Side-chain choices in a minibinder against segregation and condensation protein B

The target is segregation and condensation protein B from Bacilli.

Target sequence: MFEVDGVSYTLKFNKQKLKTIELTANTSVVGEITKNNGILRYSLIEQLFSFGLVEEKTNEAVKQKKALELFEGVVEENGLISLNMAIIEKLQDDLGFMFR

Starting minibinder sequence: MFYELLLEAYKIAFRLKFGGGAVTPEEREKLRRFLEELERREPEDEAAQRLIRRIKEILASPGEIPPEVAEEFYRDIKEVIREVEAQ

A model of the two together, with the target as the first chain:
Amino acid sequence: MFEVDGVSYTLKFNKQKLKTIELTANTSVVGEITKNNGILRYSLIEQLFSFGLVEEKTNEAVKQKKALELFEGVVEENGLISLNMAIIEKLQDDLGFMFR
Amino acid sequence: MFYELLLEAYKIAFRLKFGGGAVTPEEREKLRRFLEELERREPEDEAAQRLIRRIKEILASPGEIPPEVAEEFYRDIKEVIREVEAQ
């Protein structure tokens, strides 16, 4: 969860979002995570962030243009690997099956 | 380079947490090099000091890493990464 201009955002994943991300990125998300022991390439971090992003109060998706603008800010403020780690945590939390 | 060693240590911690098992000879060497570099910095912050103690515990382990130790290592390395990137 993070806040920009008084609006709180978070990441939420489900199977439909993951399918869309994998089709758009032409790769397996779990495969990339496993192959590189938890380190994702930049473009996949960006796609996971932008498709996973919701406004916390409403649970509504953030439009792609806005999500990509927020992505750049989060990376600048928190660091790319820290965002990578947070994305993996949310994937585990929301989808669970990666660890079973 | 410190950051590269930190990221390699993260990958090892990830593998141990989610894949289990013992530390491989290659992984031991990477952790040993990272430990040397981390100790040279003489860090005073608790996160780095805790990570040093954890790496020593792992390097002293002769076989499979207990799941709770792997979990703590993964947590400790993530905290250090977040601190490094906050700079």

The structures and binding effects described here are all computed, so treat them as plausible estimates rather than measurements.

Trial 1 makes the substitution I81->L in helix 4 of the binder, where the isoleucine rests against the target's own I81 and its M85. The result is a predicted loss, and the starting design remains the running best. Leucine reaches the same target residues, so the contacts alone don't explain the difference. Possibly isoleucine, which branches closer to the backbone, fits this hydrophobic surface more snugly.

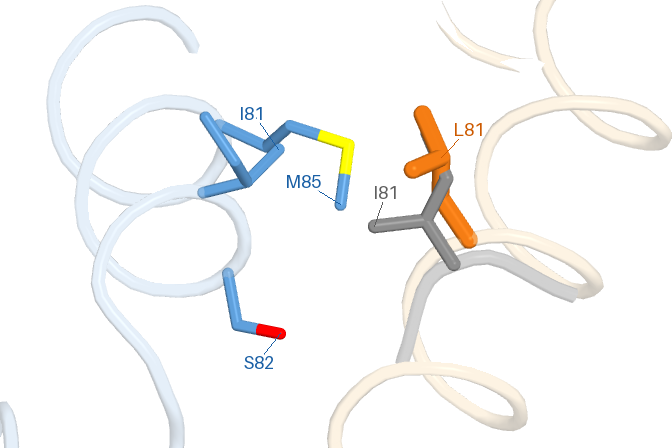
Binder I81->L beside target I81, S82 and M85, with the old side chain in gray, the new one in orange and the target's residues in blue. In every panel, a dashed line is a polar contact in that particular model; a bond that most other predictions lack is treated as absent in the text.

Trial 2 tries K78->W, also in helix 4, replacing a lysine that lies against target M85. This brings a large predicted loss and is dropped. The variant cannot be placed reliably on the target, leaving no new contacts to interpret. A reasonable guess is that the slender, flexible lysine fits beside the methionine where a rigid indole ring cannot.

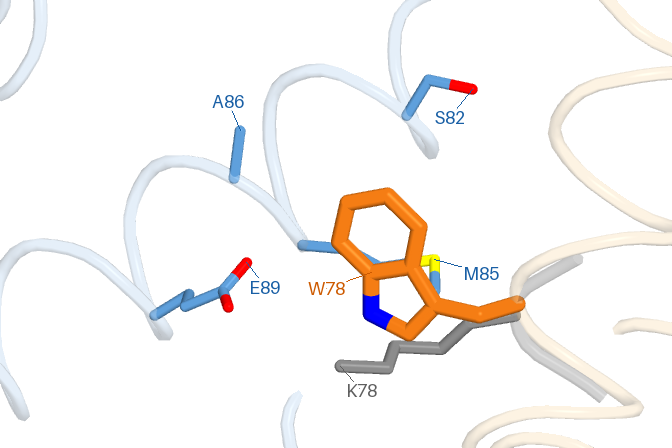
Binder K78->W with target S82, M85, A86 and E89.

Trial 3 returns to the binder isoleucine that touches target I81 and M85, this time with I81->H. The predicted loss is large, so the starting design stands. No dependable binding arrangement emerges. Histidine is flat and fairly polar, which probably makes it a poor partner for these greasy target side chains.

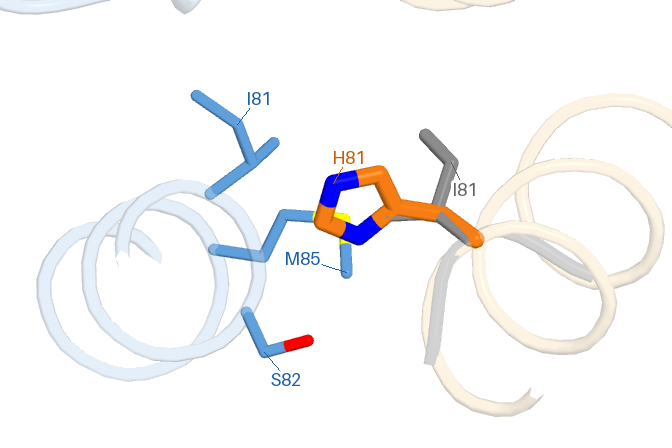
Binder I81->H, laid onto the earlier design's pose, with target I81, S82 and M85.

Trial 4 moves to helix 1 with K11->Q. The binder's lysine sits against N37 and I39 in a target loop. There is a predicted gain, and this variant becomes the running best. Glutamine keeps those contacts and adds a hydrogen bond to the backbone of target N36, while binder Y10 picks up one to the backbone of target G38. A neutral amide can both donate and accept hydrogen bonds, and it likely suits the exposed backbone here better than the longer, charged lysine.

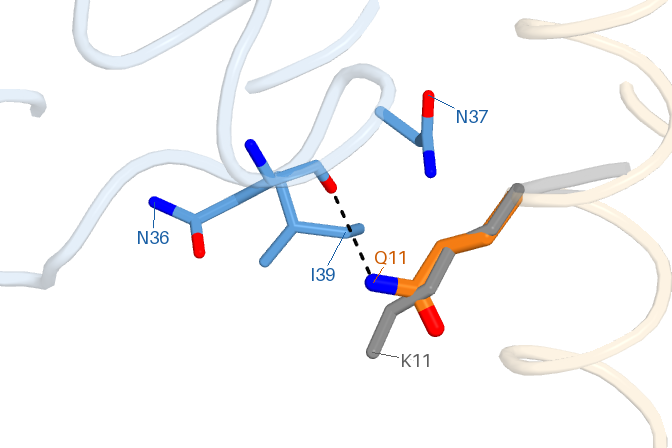
Binder K11->Q with target N36, N37 and I39.

Trial 5 changes that same position again, Q11->Y, taking away the glutamine that bonds to target N36 and touches N37 and I39. A large predicted loss follows, and glutamine stays. Where the tyrosine variant would sit is uncertain. Its ring may be too bulky for this spot, and its hydroxyl is unlikely to land where the amide does.

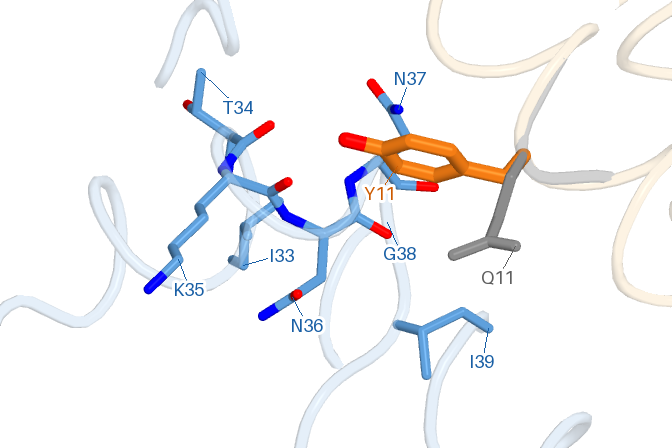
Binder Q11->Y, laid onto the earlier design's pose, with target I33, T34, K35, N36, N37, G38 and I39.

Trial 6 combines L7->V in helix 1 with F34->A in helix 2. Binder L7 touches target I81, whereas F34 has no consistent contact with the target. Together they give a predicted gain, and both join Q11 in the running best. V7 now lies against target I39, binder Y3 comes into contact with target I81, and A34 stays out of the interface. The smaller side chains may let helix 1 settle differently, but neither substitution is tested alone, so the credit cannot be assigned.

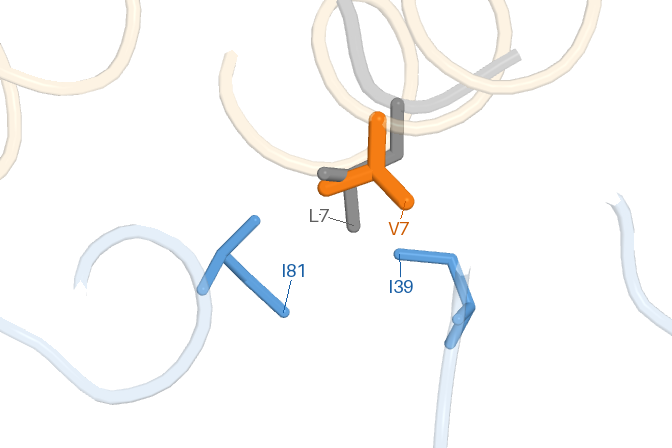
Binder L7->V with target I39 and I81.

Trial 7 is Y10->T in helix 1. This tyrosine spans G38 and I39 in the target loop and M85 on a target helix. The substitution produces a large predicted loss and is not kept. Threonine reaches only M85. Elsewhere, binder Y74 gains contact with that methionine and binder I81 loses it. The likely problem is reach, since a short side chain cannot bridge loop and helix as the aromatic ring does.

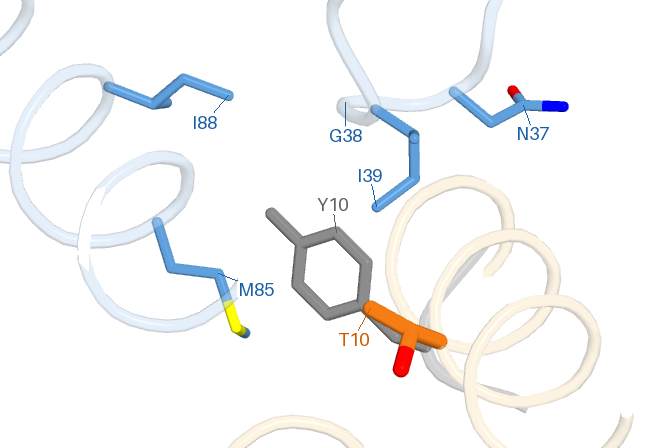
Binder Y10->T with target N37, G38, I39, M85 and I88.

Trial 8 pairs R15->Y in helix 1 with I81->Y in helix 4. The arginine only grazes target N37, while the isoleucine is the one seated on target I81 and M85. The pair shows a large predicted loss, leaving the running best as it is. The modelled complex is too uncertain to read contacts from. Given the leucine and histidine results, I would suspect the bulky ring at binder position 81, though R15->Y could contribute too.

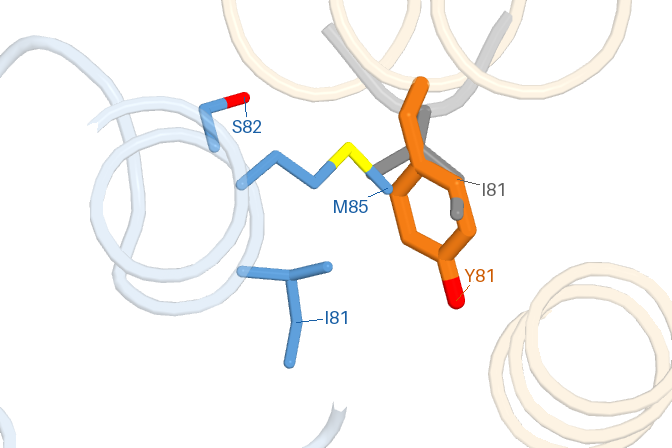
Binder I81->Y with target I81, S82 and M85.

Trial 9 makes F14->I in helix 1 and E85->L in helix 4. Binder F14 nestles among target I33, N37, G38 and F99. Binder E85 touches target G79 and I81, and hydrogen bonds to the backbone of target L80, I81 and S82 as well as to the S82 side chain. The outcome is a large predicted loss, and neither change is carried forward. No trustworthy placement is found. Leucine cannot make the glutamate's hydrogen bonds and isoleucine lacks the broad face of phenylalanine, so either or both could be responsible.

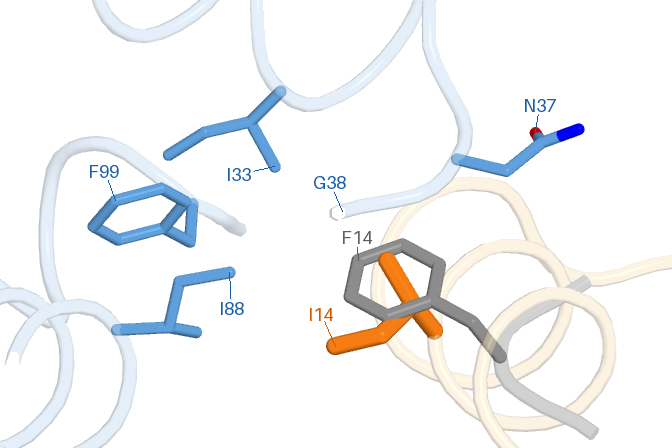
Binder F14->I with target I33, N37, G38, I88 and F99.

Trial 10 applies Q11->F and E85->I together. Both original binder residues hydrogen bond to the target's backbone, the glutamine at N36 and the glutamate from L80 to S82. Here too the predicted loss is large, and the pair is discarded. The binder's position on the target is unresolved. Neither new side chain can hydrogen bond, which plausibly leaves polar target groups without partners, although the two effects cannot be separated.

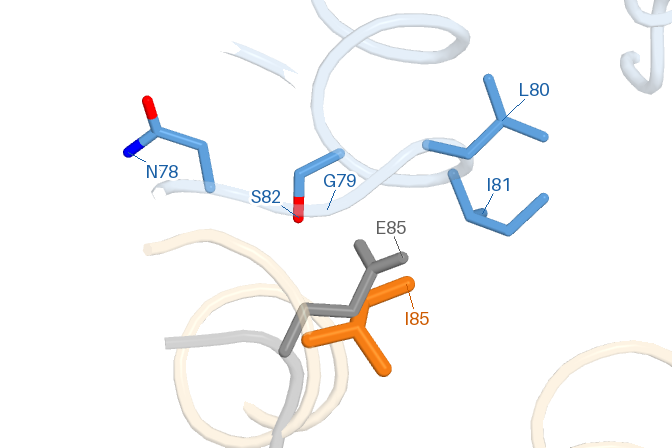
Binder E85->I, laid onto the earlier design's pose, with target N78, G79, L80, I81 and S82.

Trial 11 puts R82->D and E85->L into helix 4. Binder R82 brushes target S82 and M85, and E85 holds its hydrogen bonds to target L80, I81 and S82. This comes out as a large predicted loss, so the running best is unchanged. D82 forms a hydrogen bond to target S82, L85 keeps only a nonpolar contact with target I81, and binder F14 loses touch with target F99. Apparently a carboxylate one helical turn away cannot stand in for the glutamate, though the aspartate may carry a cost of its own.

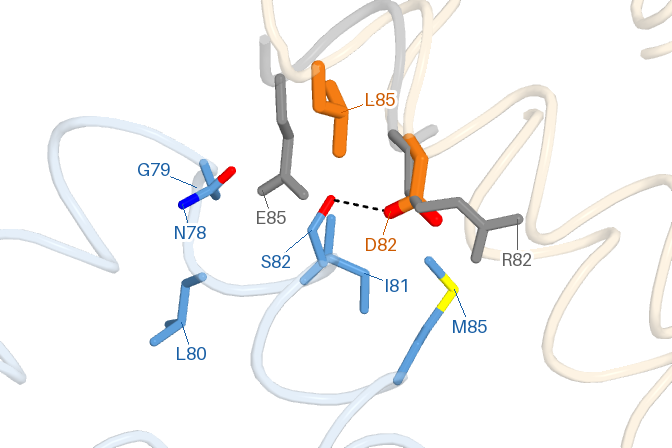
Binder E85->L and R82->D with target N78, G79, L80, I81, S82 and M85.

Trial 12 tests E85->N alone, exchanging the glutamate that bonds to the target backbone from L80 to S82 for a shorter, neutral side chain. It registers a large predicted loss and is set aside. Asparagine touches target S82 and hydrogen bonds to it, but the backbone bonds are gone. Target L80, I81 and S82 begin a helix, where backbone NH groups typically lack partners and welcome a negative charge. Glutamate probably has both the length and the charge to cap that helix end.

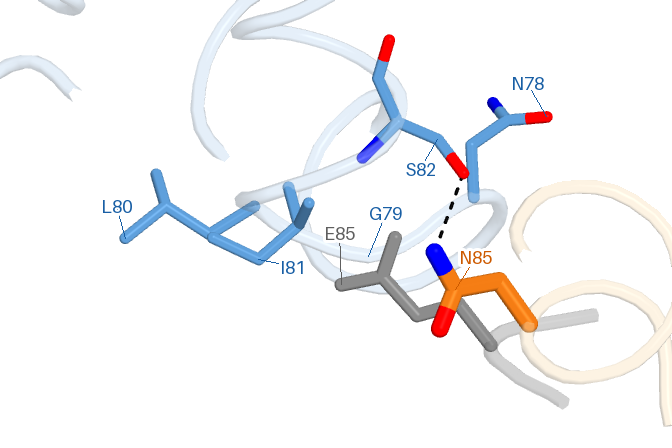
Binder E85->N with target N78, G79, L80, I81 and S82.

Trial 13 introduces Y3->L near the start of helix 1, where the tyrosine leans on target I81. This yields a predicted gain, and L3 enters the running best. The leucine itself only skims target I81, but binder V7 now makes contact with that residue. Removing the ring may let the valine, a turn along the helix, sit closer to the target, so the benefit could be indirect.

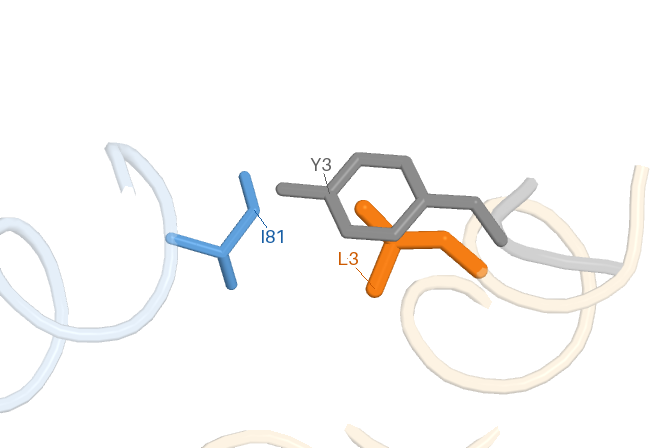
Binder Y3->L with target I81.

Trial 14 is I58->V in helix 3, at a binder position with no lasting target contact. Predicted binding is about the same, and the running best keeps isoleucine. Valine does not engage the target either. Trimming a methyl group away from the interface presumably leaves the binding face undisturbed.

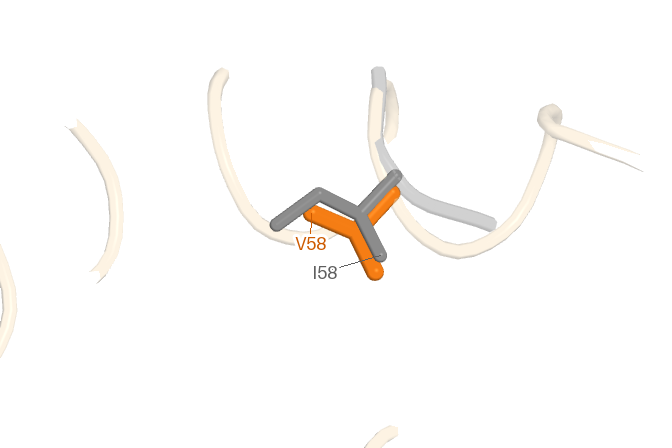
Binder I58->V, with no target residue near enough to be drawn.

Trial 15 makes F14->L by itself. In the running best, this binder ring touches target I33, N37, G38, I88 and F99. A large predicted loss results, so phenylalanine is retained. Leucine holds on to target N37 only, and binder Y10 also loses its contact with target G38. Being hydrophobic seems insufficient here: the site probably needs the size and flat shape of the ring, which would also fit the isoleucine variant in trial 9.

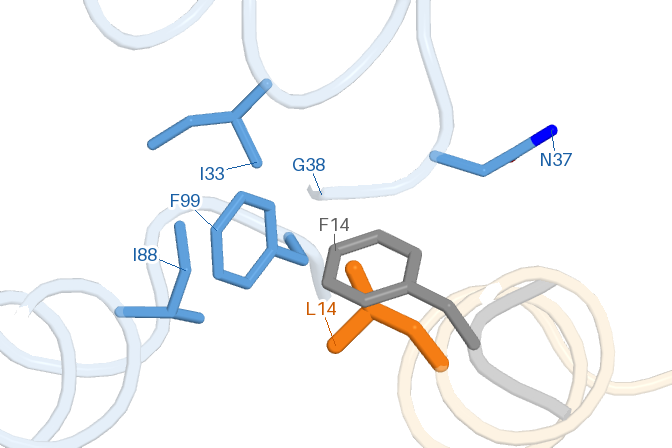
Binder F14->L with target I33, N37, G38, I88 and F99.

Trial 16 reverses a charge with E85->R, at the glutamate bonded to target L80, I81 and S82. The prediction is a large loss, and glutamate stays. Arginine turns toward target N78 and G79 and hydrogen bonds to the backbone of target E76 instead. As a positively charged donor it is ill suited to backbone NH groups, which supports the idea that this position needs to cap the target helix.

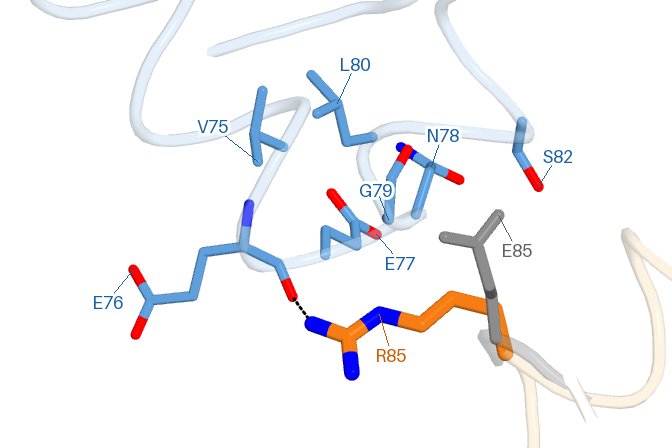
Binder E85->R with target V75, E76, E77, N78, G79, L80 and S82.

Trial 17 tries R82->K in helix 4, where the arginine makes only glancing contact with target S82, M85 and E89. The prediction is essentially unchanged, and the substitution is not adopted. Lysine does settle against target M85, but that added contact appears to be worth little.

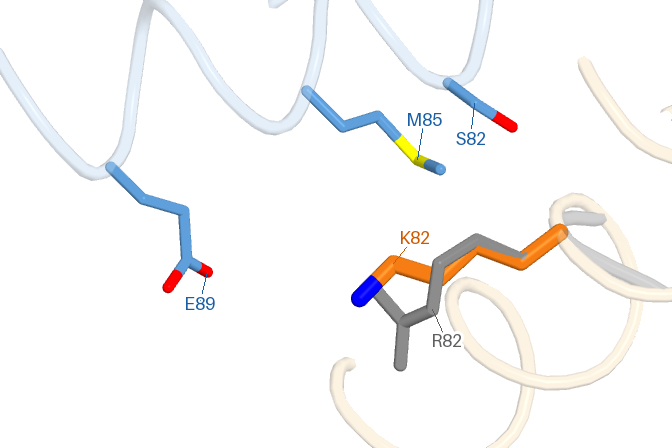
Binder R82->K with target S82, M85 and E89.

Trial 18 makes R82->V, replacing the same arginine at the fringe of target S82, M85 and E89. There is no clear predicted gain or loss, so arginine remains. Valine lightly brushes target S82 and M85. Since long, charged side chains and a short, nonpolar one fare alike, this binder position probably contributes little.

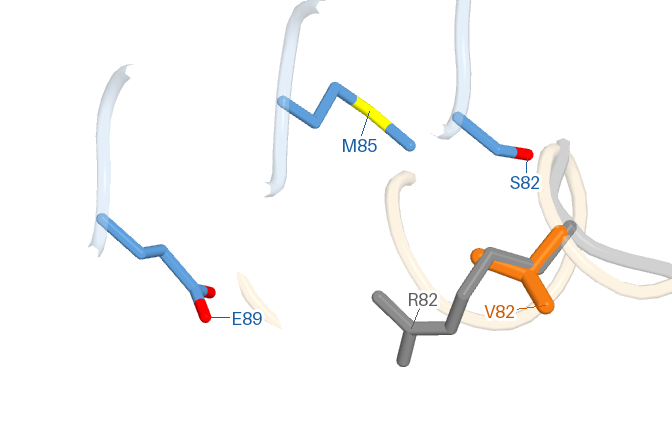
Binder R82->V with target S82, M85 and E89.

The best design overall is the one from trial 13, carrying Y3->L, L7->V, K11->Q and F34->A. It shows a large predicted gain over the start, and its interface is modelled with confidence.

Final sequence: MFLELLVEAYQIAFRLKFGGGAVTPEEREKLRRALEELERREPEDEAAQRLIRRIKEILASPGEIPPEVAEEFYRDIKEVIREVEAQ

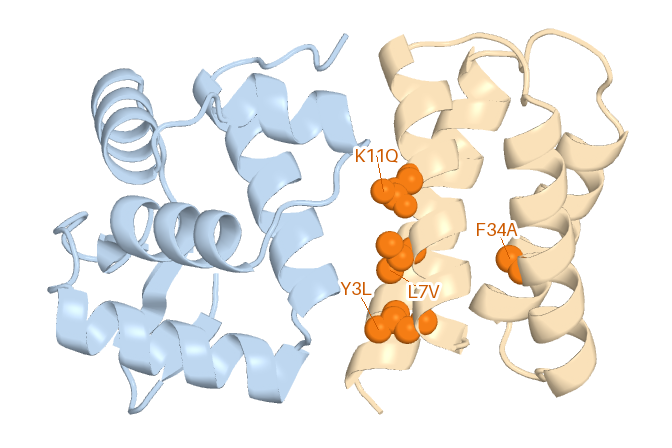
The whole final complex, with the target in pale blue, the binder in pale orange and the side chains that differ from the start as orange spheres.

For this target, the predictions favor a binder that combines well-fitted hydrophobic side chains with polar ones reaching exposed backbone. On binder helix 1, that means aromatic rings at positions 10 and 14: Y10 bridges target G38, I39 and M85, and F14 fills the space among target I33, N37, G38, I88 and F99. Glutamine is preferred at binder position 11, where it bonds to the backbone of target N36. The best design has modest aliphatic residues at positions 3 and 7, with V7 against target I39 and I81, although valine is only ever introduced together with F34->A. Binder F18 touches target Q92 and F99, but its importance is untested.

On binder helix 4, the predictions favor glutamate at position 85 to bond with the start of the target helix at L80, I81 and S82, and isoleucine at position 81 against target I81 and M85. They also favor lysine over tryptophan at position 78, where it lies along target M85 and, in the final design, forms a salt bridge with target E89. Binder positions 58 and 82 tolerate the single substitutions tried. The changes to avoid, as far as these predictions go, are shrinking the binder's rings at 10 and 14, putting rings at 11, 78 or 81, and trading the glutamate at 85 for a nonpolar, shorter neutral or positively charged side chain.